Swapping side chains on a minibinder for an HPt domain protein

The target is an HPt domain-containing protein from Alphaproteobacteria, possibly a single domain of it: MFDRPYFDNQRTAFGDEKIARFLSMFVHELSQRRAALDVAARCGRRQELADHAHAVASVAGSLGFMTLVTIGRRLEEEVAELPADELNDALGEFRQAITAATGVAVGLADEMADEMADGADAGRHASDT

The starting design is a 63-residue minibinder: MSYASRWVELLAEMMEDVVEKHPNDKEVLRNLREMLRRMRGSFDGEEIRELEEEIEEAEAKAQ

In silico complex, binder last:
């Protein structure tokens, strides 16, 4: 679940420009963590998996991505002790939550960019990708 | 670990901006504190704790 009231309060408090920077860093963080999870899983490095889950959950909470918080904290707690097939299932769930949160975050960033451009042309610059 | 440093740097930048522009706005300071609290478990606890203390001091001075 995405905590929209919390997120909207942060937009009001800090302004859309700051929150858009936060979202951009968040999307980038999720992309890097997903790739790092794949490496750590292939190498059997369970402490690294826990560290990635911990980091993702904490930054997700800062923007209101509470489903990702819940799944990330559960993985962090369980990863050291899970049998391999249960670990693979838990990693699958976590990857799906990362993908879902990324989609929401990108959508929010696009909405905010359109709103900030209301007084000007709705131009887009490809270098932002 | 550069991830923790970048997030702490962004939060510190936001806190400086808030203190400069909204020094007496307790709601804005409280929102910053809540954001930091949600990140507390991810980073070096000392760095986050230092930022939390600065926010608490700013909140105490605000009206």
């Amino acid at each position: 679940m995405f905590d929209r009231p919390y997120f909207d309060n942060q937009r009001t408090a800090f302004g859309d420009e700051k929150i858009a920077r936060f979202l951009s860093m968040f999307v980038h963080e999720l992309s890097q963590r997903r790739a790092a999870l794949d490496v750590a899983a292939r190498c059997g490095r369970r402490q690294e998996l826990a560290d990635h889950a911990h980091a993702v959950a904490s930054v997700a909470g800062s923007l209101g991505f509470m489903t990702l918080v819940t799944i990330g904290r559960r993985l962090e707690e369980e990863v050291a002790e899970l049998p391999a097939d249960e670990l693979n299932d838990a990693l699958g769930e976590f990857r799906q939550a990362i993908t879902a949160a990324t989609g929401v975050a990108v959508g929010l960033a696009d909405e905010m960019a359109d709103e900030m451009a209301d007084g000007a042309d709705a131009g887009r610059h490809a270098s932002d990708t | 670990m550069s991830y923790a440093s970048r997030w702490v740097e962004l939060l510190a930048e936001m806190m400086e901006d808030v203190v400069e522009k909204h020094p007496n706005d307790k709601e804005v300071l409280r929102n910053l504190r809540e954001m930091l609290r949600r990140m507390r478990g991810s980073f070096d606890g000392e760095e986050i704790r230092e930022l939390e203390e600065e926010i608490e001091e700013a909140e105490a001075k605000a009206q």

The site lies across the target's helices. It offers hydrophobic side chains (Phe14, Phe22, Met25, Phe26, Val59), small residues (Ala13, Ala55, Ser58, Gly61, Ser62) and polar or charged ones such as Gln10, Lys18, Arg21 and Glu29. The binder meets it mainly with its first two helices. All structures and binding changes here come from a computational model, and none is measured. Each round alters the current lead, the best design so far.

1. What does Y3L+R38L do to the starting design? Binder Tyr3, in helix 1, rests against target Glu29. Binder Arg38, in helix 2, forms a salt bridge with target Asp3, touches Tyr6, Gly61 and Ser62, and hydrogen-bonds to the Gly61 backbone. Prediction: The pair scores far above the start and becomes the current lead. Leu3 meets target His28, Glu29 and Gln32, while the Leu38 backbone hydrogen-bonds to target Ser58. Other contacts shift too, with binder Asn31 gaining a hydrogen bond to target Gln10. Smaller side chains may let the helices settle better, but neither swap can be credited alone.

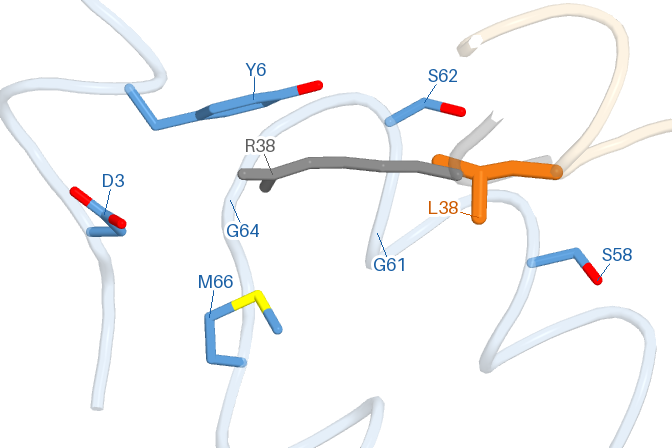
The R38L swap, with the old side chain in gray, the new one in orange, and target residues including Asp3, Tyr6, Ser58 and Ser62 in blue. The close-ups each come from a single predicted structure, whose polar contacts are dashed; the discussion ignores those that don't recur across predictions.

2. How does R6L fare? Binder Arg6, in helix 1, lies against target Met25. Prediction: The swap is predicted to be strongly damaging and is dropped. Leu6 still touches Met25, and binder Met35 loses its contact with target Ser62. These modest changes do not explain so large a fall.

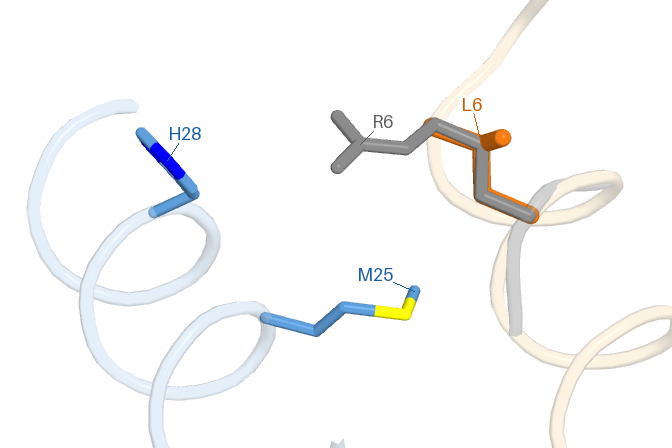
The R6L swap beside target Met25 and His28.

3. What happens with N31F? Binder Asn31, in helix 2, hydrogen-bonds to target Gln10 and leans on Phe14. Prediction: It scores far below the current lead, so Asn31 stays. The model cannot place this variant on the target with confidence. Phenylalanine gives up the hydrogen-bonding amide, and its rigid ring may be hard to fit here.

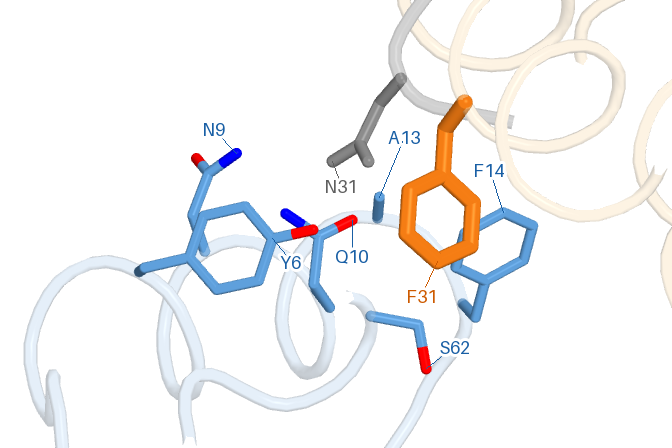
The N31F swap near target Asn9, Gln10, Ala13 and Phe14.

4. What is the effect of M14F? Binder Met14, in helix 1, sits among target Phe14, Lys18 and Phe22. Prediction: This variant falls far below the current lead and is set aside. No reliable arrangement of the complex emerges. A ring among aromatic neighbours can be favorable, but this space may need methionine's ability to bend.

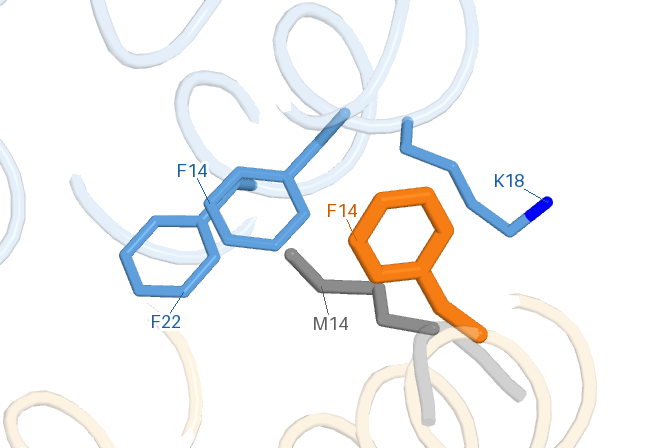
The M14F swap, overlaid on the earlier design's pose, with target Phe14, Lys18 and Phe22.

5. Where does W7F land? Binder Trp7, in helix 1, contacts target Phe22, Met25, Phe26 and Val59 and hydrogen-bonds to Glu29. Prediction: The change is predicted to be severely damaging, and Trp7 remains. The variant's placement is uncertain. Phenylalanine covers less surface and lacks the indole NH that donates a hydrogen bond, and either loss could matter.

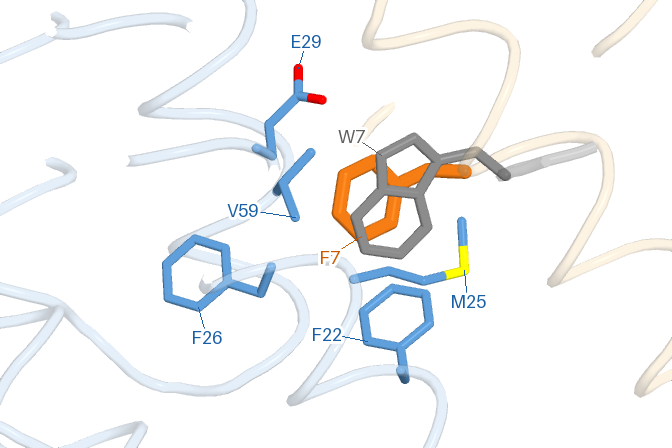
The W7F swap among target Phe22, Met25, Phe26, Glu29 and Val59.

6. What follows from R6K? It exchanges one positive side chain for another where binder Arg6 meets target Met25. Prediction: Lysine is predicted to be tolerated, scoring about level with the current lead, which keeps Arg6. Lys6 preserves the Met25 contact. Set beside round 2, this suggests that length, polarity or charge counts here.

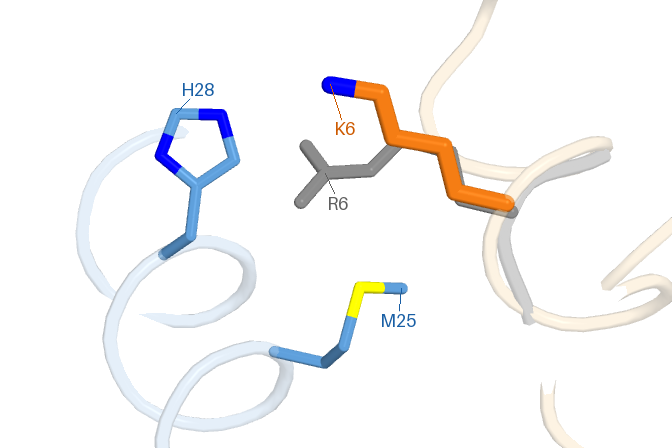
The R6K swap beside target Met25 and His28.

7. How does L10Y+N31V compare? Binder Leu10, in helix 1, lies against target Arg21, Phe22 and Met25, while binder Asn31 engages target Gln10 and Phe14. Prediction: Together they score far below the current lead, and neither is kept. The model finds no dependable way to seat the binder. Tyrosine may crowd its neighbours, and valine, branched near the backbone, is a poor helix former, but the round cannot separate the two.

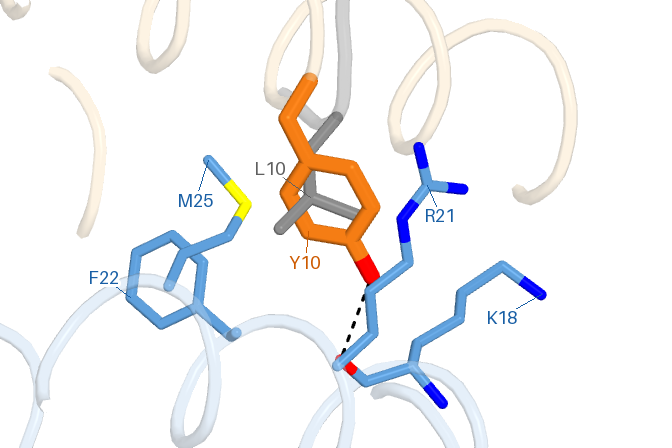
The L10Y swap with target Lys18, Arg21, Phe22 and Met25.

8. What does L38H bring? Binder Leu38 hydrogen-bonds through its backbone to target Ser58. Prediction: Histidine is predicted to be highly damaging, so Leu38 stays. His38 touches target Gly61 and Ser62. Contacts elsewhere drift toward the starting pattern: binder Asn31 regains target Ala13 but loses its hydrogen bond to Gln10, and binder Arg6 leaves target Met25. A polar ring against these small residues may shift how the binder sits.

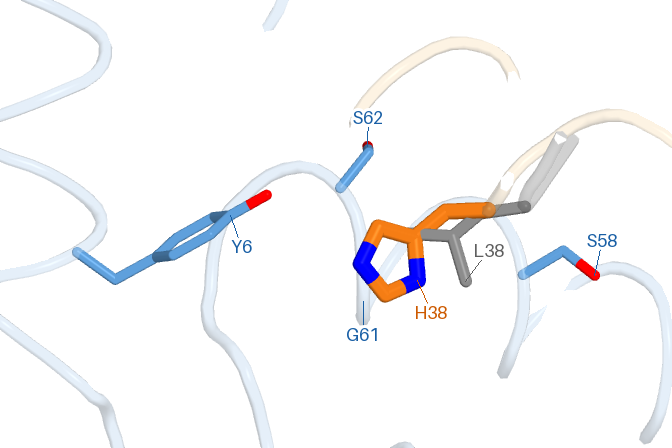
The L38H swap near target Tyr6, Ser58, Gly61 and Ser62.

9. And what of D17E+L38H? Binder Asp17, in helix 1, only grazes target Lys18, and binder Leu38 has its backbone bond to target Ser58. Prediction: The combination scores far below the current lead and is discarded. The longer Glu17 forms a salt bridge with Lys18, and His38 keeps the Ser58 bond while touching target Gly61 and Ser62. Binder Asn31 again loses its bond to target Gln10. Round 8 suggests that histidine could account for the fall, and the effect of D17E alone is unknown.

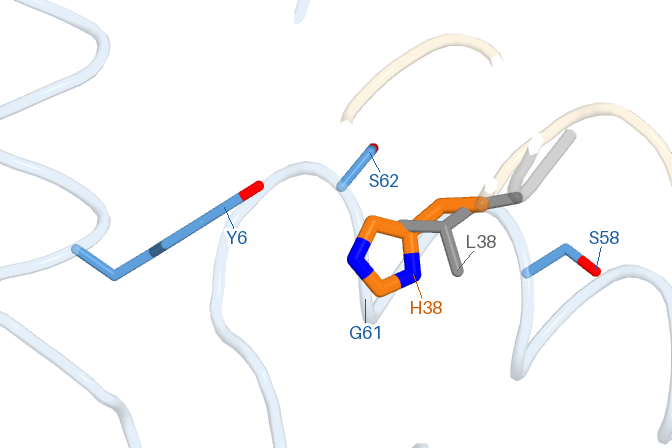
The L38H swap of D17E+L38H, with target Tyr6, Ser58, Gly61 and Ser62.

10. How does the design respond to L32R? Binder Leu32, in helix 2, rests on target Phe14. Prediction: Arginine is predicted to be very damaging and is not adopted. The bound arrangement cannot be modelled confidently. A likely reason is that burying a charge at this hydrophobic contact strips it of water with little in return.

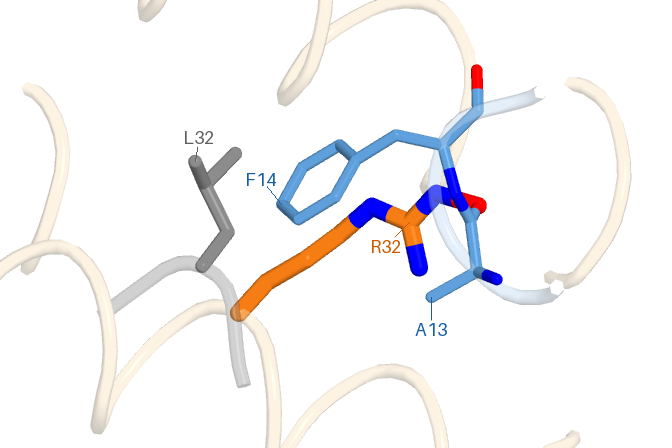
The L32R swap next to target Ala13 and Phe14.

11. What comes of N31M? Binder Asn31 still hydrogen-bonds to target Gln10 and touches Phe14. Prediction: The swap is predicted to be advantageous and joins the current lead. Met31 lies along target Asn9, Gln10 and Ala13. The hydrogen bond thus appears replaceable, and a flexible chain probably follows this surface in a way that the ring of round 3 cannot.

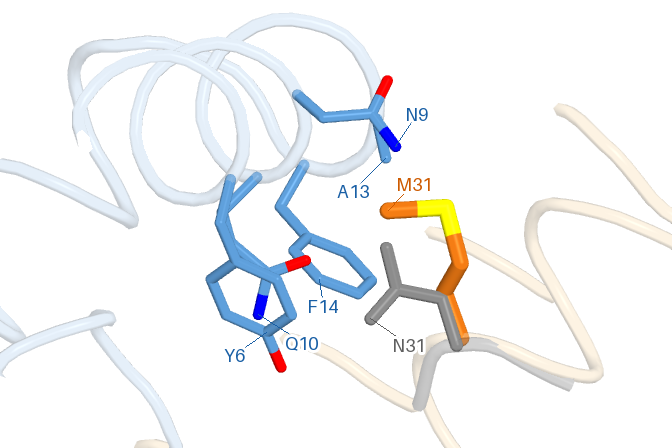
The N31M swap near target Asn9, Gln10, Ala13 and Phe14.

12. Where does S42A leave the design? Binder Ser42, in helix 2, touches target Ala55 and hydrogen-bonds to Ser58. Prediction: It scores above the current lead and is carried forward. Ala42 keeps the Ala55 contact. The backbone of binder Gly41 gains a hydrogen bond to target His54, while that of binder Leu38 loses its bond to Ser58. Alanine favors a helix and has no hydroxyl to bury, which may outweigh the bonds given up.

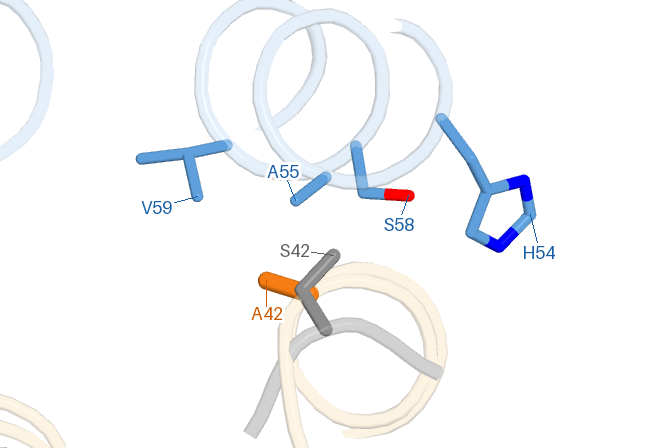
The S42A swap with target His54, Ala55, Ser58 and Val59.

13. What does R6Q do? It removes the charge of binder Arg6, which still lies against target Met25. Prediction: The variant scores about the same as the current lead, and Arg6 is retained. Gln6 also touches Met25. Charge therefore seems dispensable, and what arginine, lysine and glutamine share, unlike leucine, is a flexible chain with a polar tip.

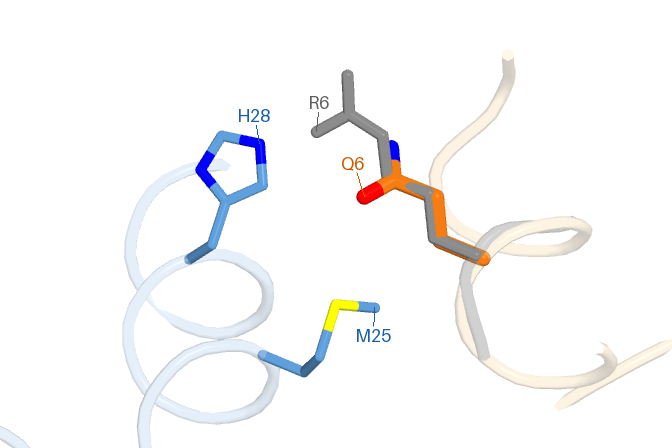
The R6Q swap beside target Met25 and His28.

14. How does W7A turn out? Binder Trp7 continues to span target Phe22, Met25, Phe26 and Val59, with its hydrogen bond to Glu29. Prediction: Alanine scores far below the current lead and is rejected. The model gives no trustworthy placement for the binder. Together with round 5, this points to tryptophan as an anchor whose surface a methyl group cannot cover.

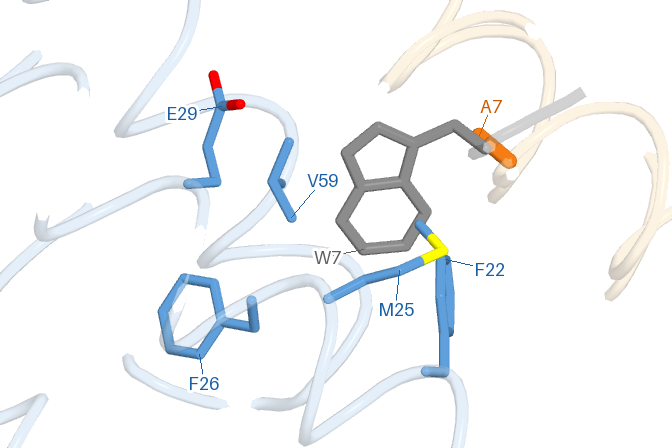
The W7A swap among target Phe22, Met25, Phe26, Glu29 and Val59.

15. What is the result of M35Y? Binder Met35, in helix 2, contacts target Phe14 and Phe22. Prediction: Tyrosine is predicted to be strongly damaging, leaving Met35 in place. Tyr35 keeps those contacts and adds target Gln10 and Ser62. Binder Leu11 gains target Phe22, while binder Leu3 loses target Gln32. The contacts alone do not explain the fall, though crowding or a buried hydroxyl might.

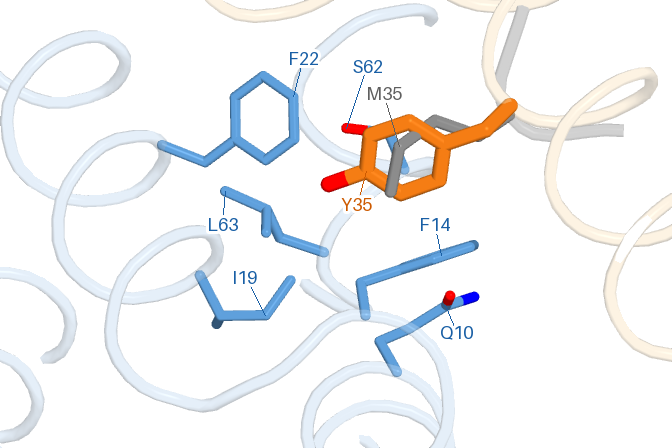
The M35Y swap near target Gln10, Phe14, Phe22 and Ser62.

16. How does R6Q+M35I fare? Binder Arg6 touches target Met25, and binder Met35 meets target Phe14 and Phe22. Prediction: The pair is predicted to be tolerated, with no clear change, and the current lead stands. Both new side chains keep the old contacts, and binder Met31 gains target Phe14. Since R6Q alone is neutral, isoleucine appears to be a fair substitute for methionine here.

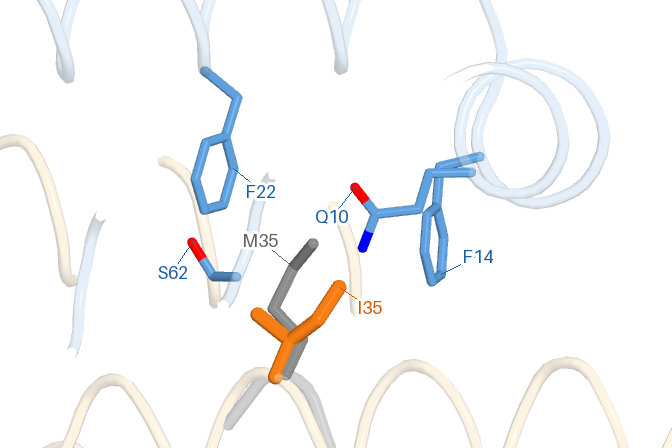
The M35I swap with target Gln10, Phe14, Phe22 and Ser62.

The best design overall carries Y3L+N31M+R38L+S42A, scores far above the start and has a confidently predicted interface: MSLASRWVELLAEMMEDVVEKHPNDKEVLRMLREMLRLMRGAFDGEEIRELEEEIEEAEAKAQ

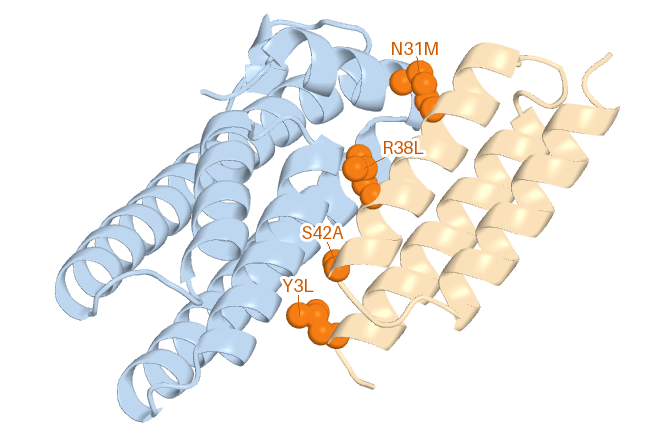
The whole final complex, with the target in pale blue, the binder in pale orange, and side chains that differ from the start as orange spheres.

The predictions favor a binder that covers the target's hydrophobic patch with side chains of well-matched shape. On helix 1, they favor Trp7, which reaches target Phe22, Met25, Phe26 and Val59 and hydrogen-bonds to Glu29. Around target Phe14 and Phe22 they favor nonaromatic, hydrophobic binder residues: Met14, Leu32, and methionine or isoleucine at position 35. Binder Leu10 also sits here, though it is tested only in a pair.

Toward the edges, the model prefers a flexible Met31 on the binder and a small Ala42 facing target Ala55. Binder Leu3 and Leu38 are favored together, and position 6 suits a long side chain with a polar end, charged or not. Binder Glu13 and Asp17 form modelled salt bridges with target Arg21 and Lys18, but no round isolates their worth.

The predictions argue against shrinking binder Trp7, putting leucine at binder position 6 or arginine at 32, and introducing the rings tried at 14, 31, 35 and 38. Extra contacts alone do not ensure better predicted binding, so first check whether a side chain fits the space.